# Nanobody design against a DUF4160 domain-containing protein from Leptolyngbyaceae

Target sequence: MGNVLTADGFRFFMPSNDHEPNHVHVEKGEFATKIDISGDQAILMKGEESKRTAKDPKLRKKALRLANTYLQTLKEEWRLRQ

Starting nanobody, numbered sequentially along the chain: QVQLQESGGGLVQAGGSLRLSCAASGSTSIGLFSGWYRQAPGKLRELVAAILRSGSTYYADSVKGRFTISRDNAKNTVYLQMNSLKAEDTAVYYCNALWRPSGNLQEYWGQGTQVTVSS

In silico complex, binder last:
């Protein structure tokens, strides 16, 4: 599991053994969630909205904004790890 | 080492044009991702335009048709051509880029250049 991108204090990383849809993990402090990058927009993975570590709405909004800003770059990084 | 330097800001009449430049120095490349953001007083910084590795571009709705982002990889420079400027375009404009000096992409920002549009 290695870092892919650091932006605005958020750390985006990709696990090496994942068989789920193309996604990225994101953390900042205690905030942590998984973001689906397979589609035309970055959205939370199913079930992430109810997780305690993903409940902060400001951090969630920022993480999604960053993932959408860099979506195509994140897709390229995911592909390179295959 | 990574430095982004904006230039081309200033005071301009409404309806006028400006061209912003952002030159990357050191071992940095603007070829992976480059963007322009702006921030007006009391507002959040917002994305204005971006250009990807592929050359695909993105624009905020408020600037579509008026602003054009472009990139010159040989000069390691990204540009924002701003036409038909309006008072609401007044802001500090920031250049950003993603670069990987040691394998991880990192976000880099310039210091900003003021654009002021007078009526």
């Amino acid at each position: 599991m290695g870092n892919v991108l650091t932006a605005d204090g958020f750390r985006f990383f990709m696990p090496s053994n994942d068989h789920e849809p193309n996604h990225v993990h994101v953390e900042k402090g205690e905030f942590a969630t998984k973001i689906d990058i397979s589609g035309d927009q970055a959205i939370l993975m199913k079930g992430e909205e109810s997780k305690r570590t993903a409940k902060d709405p400001k951090l969630r909004k920022k993480a999604l904004r960053l993932a959408n800003t860099y979506l195509q770059t994140l897709k390229e990084e995911w592909r390179l790890r295959q | 080492q990574v430095q982004l330097q904006e230039s081309g800001g200033g005071l301009v009449q409404a309806g006028g044009s400006l061209r912003l430049s952002c030159a990357a120095s050191g071992s940095t490349s603007i070829g992976l991702f480059s963007g322009w953001y702006r921030q007006a007083p009391g507002k959040l910084r917002e994305l204005v335009a971006a250009i990807l590795r592929s050359g695909s571009t993105y624009y905020a709705d408020s600037v579509k048709g008026r602003f054009t982002i472009s990139r010159d990889n040989a000069k390691n420079t990204v540009y924002l051509q701003m036409n038909s400027l309006k008072a609401e375009d007044t802001a500090v404009y920031y250049c950003n880029a993603l670069w990987r000096p040691s394998g991880n992409l990192q976000e880099y920002w310039g210091q900003g250049t003021q654009v002021t549009v007078s009526s």

All structures and binding outcomes here are predictions, and nothing has been measured.

## Position 104 and the surrounding loops

The first design makes one CDR3 replacement, N104V, which is expected to enhance affinity greatly. Asparagine touches only target N3, whereas valine also meets V4 and L5. A nonpolar, β-branched side chain probably suits this exposed strand better. The design becomes the parent sequence.

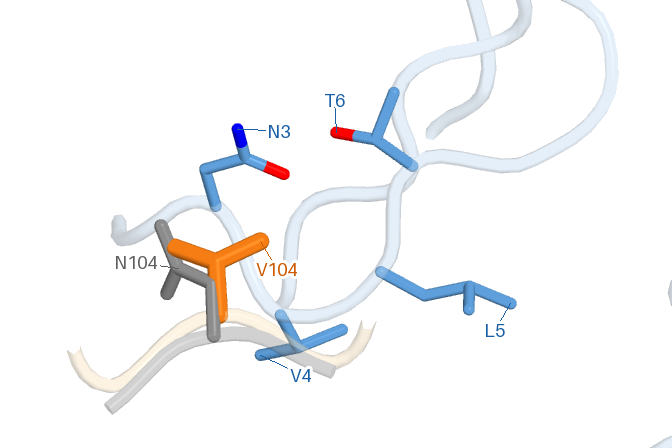
N104V beside target N3, V4, L5 and T6, with the old side chain gray, the new one orange and target residues blue. These views use one predicted model apiece and draw its polar contacts as dashes; some don't hold up in repeat predictions, and the text doesn't count them.

Combining F33L, R53G, N96D and V104I is predicted to destabilize the complex severely. No reliable binding mode emerges, so the new contacts are unknown. In the parent sequence, binder F33 and N96 both engage target Y70, and altering them together may undermine that site. The combination is dropped.

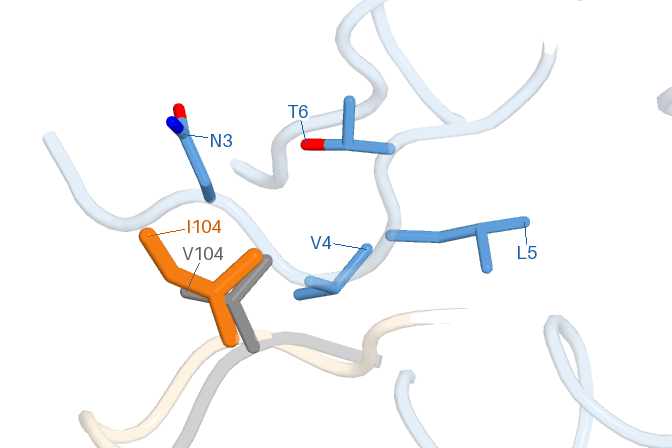
V104I near target N3, V4, L5 and T6.

With R53K, Y58T, P101V and Q106H, the design outperforms the parent sequence in silico. CDR2 position 53 gives up its salt bridge to target E76, positions 58 and 101 stay clear of the target, and 106 still grazes target T6. Binder G103 gains a backbone hydrogen bond to target R81, although binder R100 now sits near that like charge and V104 loses target V4. These contacts don't clearly explain the gain, but all four replacements carry forward.

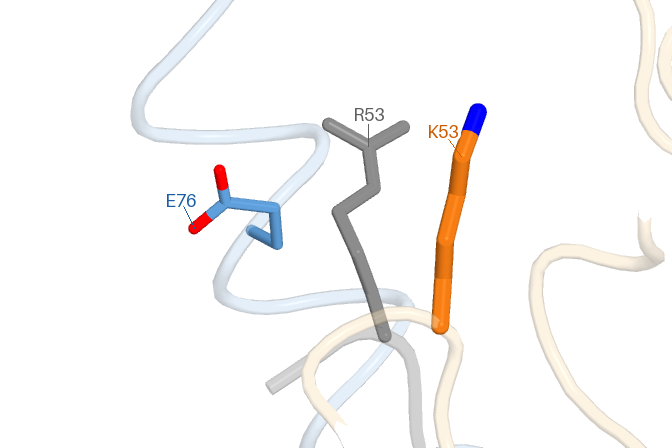
R53K with target E76.

## CDR3 between the target's strand and helix

L32F, L98M, R100Q and G103Q together are expected to hurt badly, and leave the binder's placement uncertain. Glutamine cannot reproduce the salt bridge from binder R100 to target E77, and methionine may fit less snugly than L98 against target L5 and Y70. None is kept.

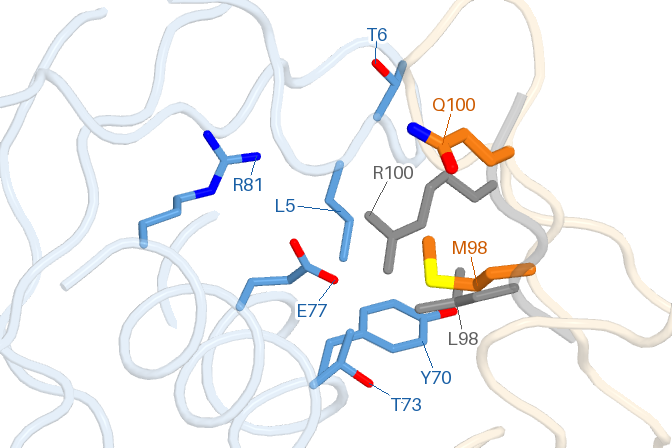
L98M and R100Q among target L5, T6, Y70, T73, E77 and R81.

A design carrying F33W, L98I, L105K and E107M underperforms by a wide margin, with no dependable model of the complex. All four original residues contact the target. Lysine brings a charge where binder L105 rests against target L5, and methionine gives up the carboxylate of E107, which hydrogen-bonds to target Y70. The parent sequence stands.

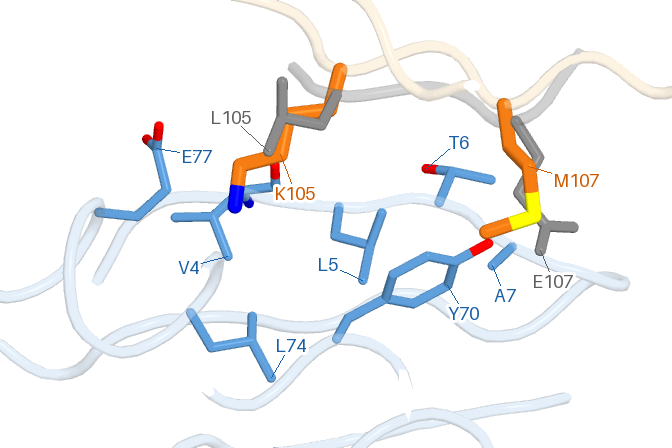
L105K and E107M laid onto the earlier design's pose, near target V4, L5, T6, A7, Y70 and E77.

Affinity is expected to fall sharply with L98W, R100L, L105W and H106Y. This complex cannot be modelled reliably either. Two tryptophans may be too bulky for the space the leucines fill around target L5, and the salt bridge to target E77 is again forfeited. The set is discarded.

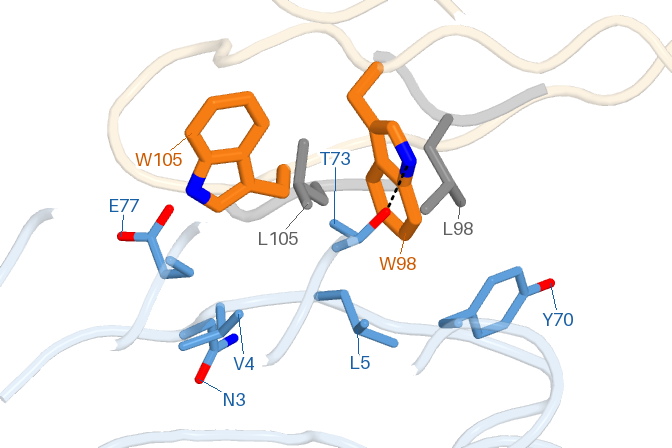
L105W and L98W with target N3, V4, L5, Y70, T73 and E77.

The replacements L98K, R100P, G103A and V104Q are predicted to destabilize the complex heavily and yield no trustworthy arrangement. Polar side chains replace two of the binder's nonpolar contacts with target L5, while proline and alanine could restrict the loop's shape. Any of these might contribute, and none is retained.

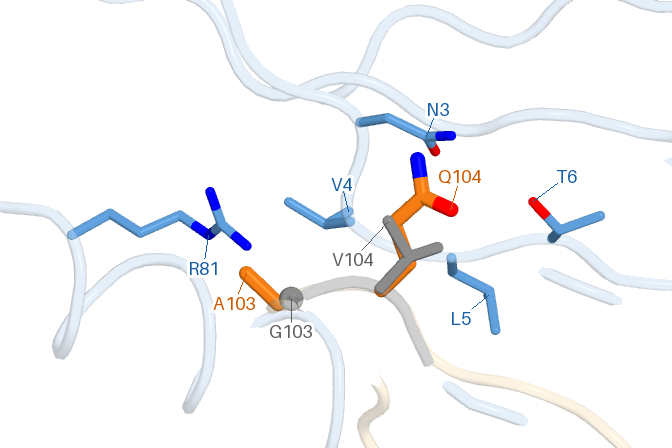
V104Q and G103A laid onto the earlier design's pose, beside target N3, V4, L5, T6 and R81.

On its own, L105T is expected to reduce affinity greatly. Leucine pairs its backbone with target V4 and T6 and lays its side chain against L5 and E77. Threonine still hydrogen-bonds to both backbones and touches L5, but no longer reaches E77, and neighboring binder V104 loses target L5. Threonine is probably too short and polar to fill the space between strand and helix, so leucine stays.

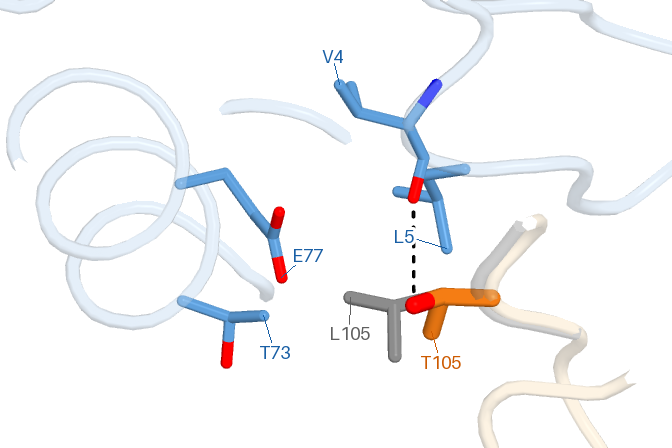
L105T between target V4, L5, T73 and E77.

## The helix face and the adjoining strand

Next come L32R, F33W, L52Q and V104L, which together underperform badly in silico. In CDR1, R32 turns glancing contacts into salt bridges with target E76 and E77, and W33 keeps target T69 and Y70. Binder Q52 adds a hydrogen bond to target T73, and L104 adds contact with target V4, while the bond from binder G103 to target R81 disappears. The largely richer contacts don't explain the drop, and the parent sequence is unchanged.

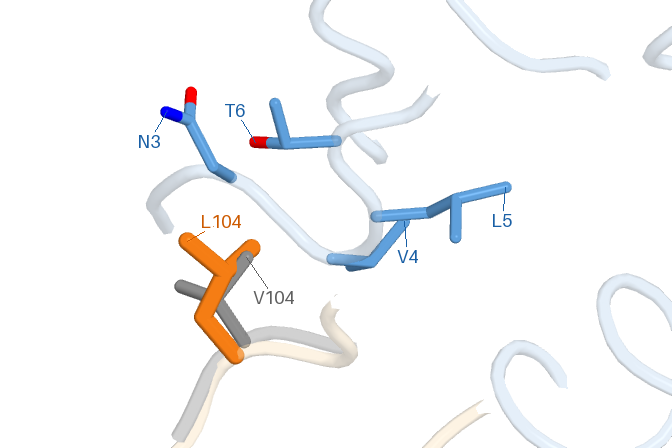
V104L alongside target N3, V4, L5 and T6.

L32Y alone is expected to leave affinity about the same. Leucine only brushes target T73 and E77, and tyrosine only brushes T73, so this position seems peripheral. Elsewhere, binder E107 gains a backbone bond to target T6 and binder L52 loses target Q72. The replacement is not adopted.

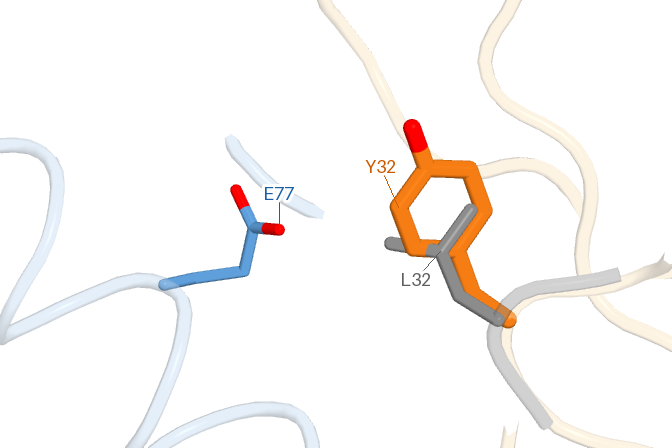
L32Y near target E77.

The single replacement L105G is predicted to destabilize the complex substantially. Both backbone hydrogen bonds to target V4 and T6 survive, but the side-chain contacts with L5 and E77 vanish. As with threonine, strand pairing appears insufficient without leucine's bulk, and glycine may also loosen the loop. L105 remains.

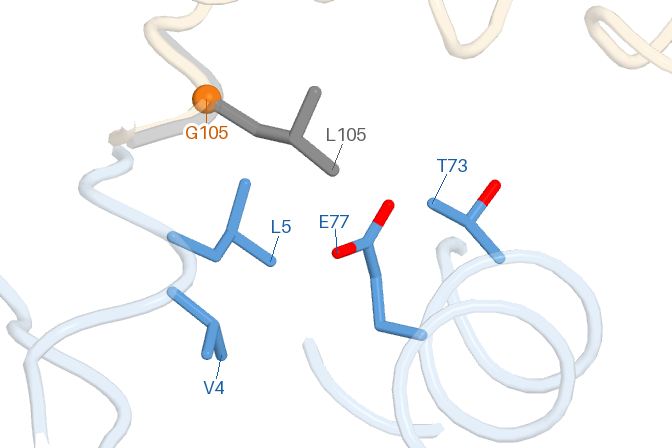
L105G with target V4, L5, T73 and E77.

Introducing F33L, L52F, L98G and R100K is expected to hurt considerably, and no convincing bound structure results. Lysine preserves the charge at 100, but the smaller residues at 33 and 98 probably leave target Y70 poorly covered. The effects cannot be separated, and all four are dropped.

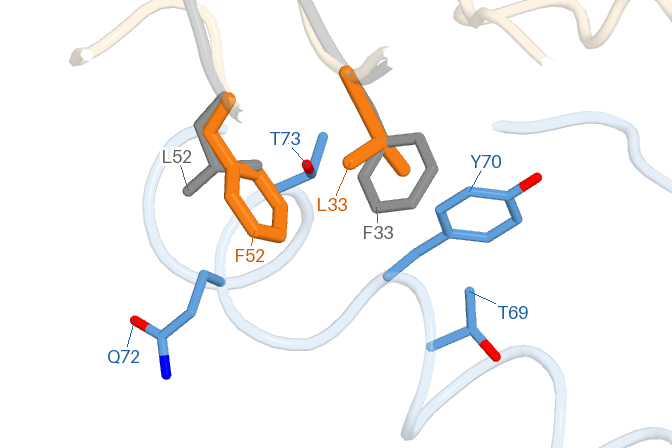
F33L and L52F laid onto the earlier design's pose, against target T69, Y70, Q72 and T73.

By itself, F33S falls far short of the parent sequence in silico. The phenylalanine ring lies against target T69 and Y70, whereas serine merely skims T73. Binder Y37 picks up target T69 and binder L98 picks up T73, apparently without making up for the lost nonpolar surface. F33 is retained.

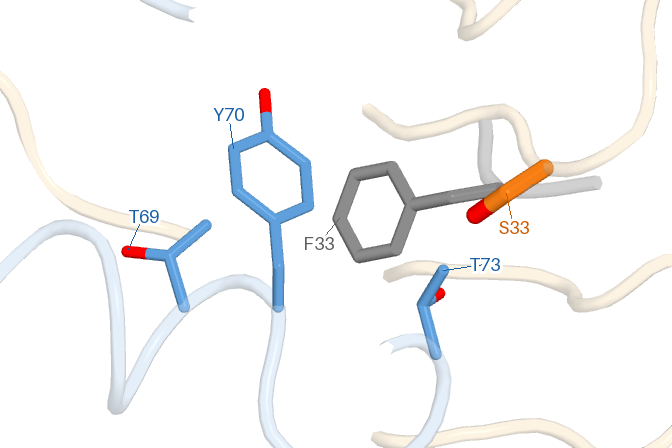
F33S beside target T69, Y70 and T73.

## CDR2 near target Q72 and T73

T28S, S29G, L52N and V104N are jointly expected to reduce affinity sharply. The two CDR1 positions make no lasting contact before or after. Binder N52 loses leucine's contact with target Q72, and N104 retains target N3 but loses L5. Reversing the earlier valine replacement is a likely contributor, and the design is set aside.

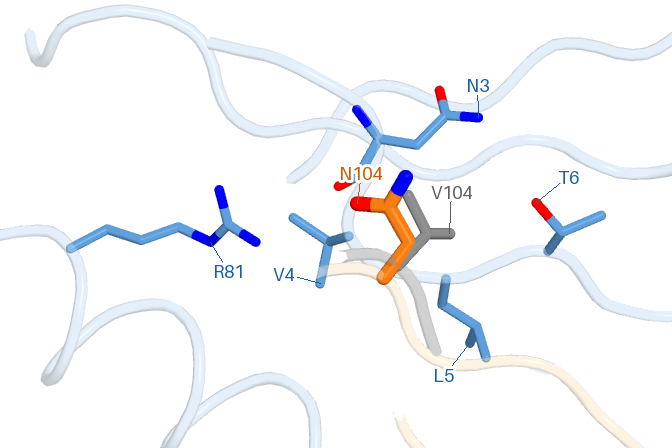
V104N near target N3, V4, L5, T6 and R81.

The design with L32P, L52Y, K53R and V104N underperforms in silico. Binder P32 settles against target T73, Y52 keeps target Q72 and hydrogen-bonds to the T69 backbone, and R53 restores the salt bridge to target E76. Binder N104 again misses target L5. The added contacts may soften that loss, but the parent sequence stays ahead.

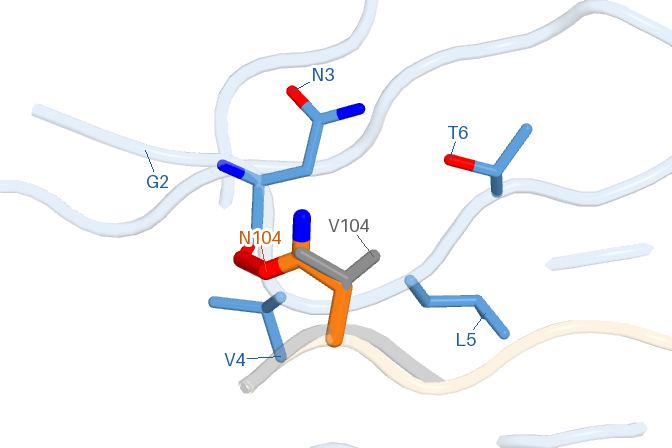
V104N with target G2, N3, V4, L5 and T6.

Together, G31A, L32H, L52Q and W99Y are predicted to stabilize the complex. Positions 31 and 99 remain out of contact, and 32 still grazes target T73 and E77. Binder Q52 trades contact with target Q72 for a hydrogen bond to T73, a natural pairing of amide and hydroxyl. Binder E107 gains bonds to the backbones of target T6 and D8, while G103 loses target R81. L52Q also appeared in a much poorer design, so it cannot take the credit alone. All four are kept.

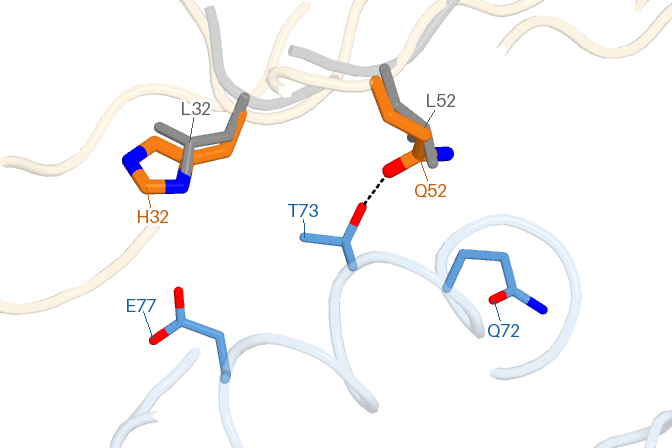
L52Q and L32H facing target Q72, T73 and E77.

## The whole interface

This last design is the best overall, with a confidently modelled interface and a large expected gain in affinity over the start. It carries G31A, L32H, L52Q, R53K, Y58T, W99Y, P101V, N104V and Q106H.

Final sequence: QVQLQESGGGLVQAGGSLRLSCAASGSTSIAHFSGWYRQAPGKLRELVAAIQKSGSTTYADSVKGRFTISRDNAKNTVYLQMNSLKAEDTAVYYCNALYRVSGVLHEYWGQGTQVTVSS

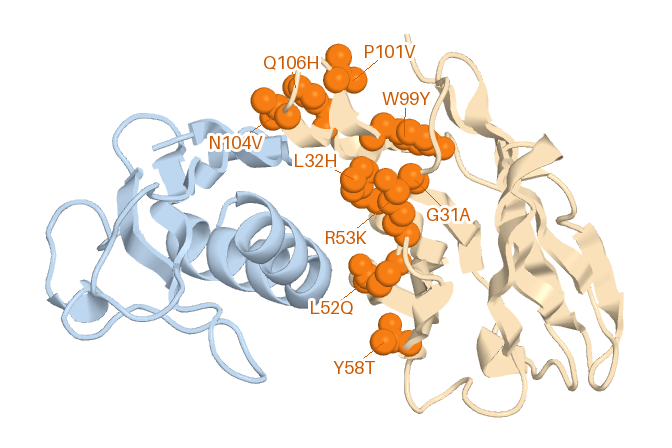
The final complex, with the target pale blue, the binder pale orange and side chains that differ from the start as orange spheres.

The predictions favor a CDR3 that pairs its backbone with target V4 and T6, supported by nonpolar side chains around target L5 and Y70. Single replacements give the firmest evidence: valine at binder position 104, leucine at 105 and the phenylalanine ring at 33.

The best model also keeps binder L98 against target L5 and Y70, hydrogen bonds from binder N96 and E107 to target Y70, and the salt bridge from binder R100 to target E77. These positions were changed only in groups, so their individual importance is less certain. Binder position 32 tolerates some variety, and glutamine at 52 offers a plausible partner for target T73.

The predictions argue against small or polar residues at binder positions 33 and 105, asparagine at 104, and changing several core contacts at once. Salt bridges to target E76 appear dispensable, and extra contacts at the rim do not by themselves raise predicted affinity.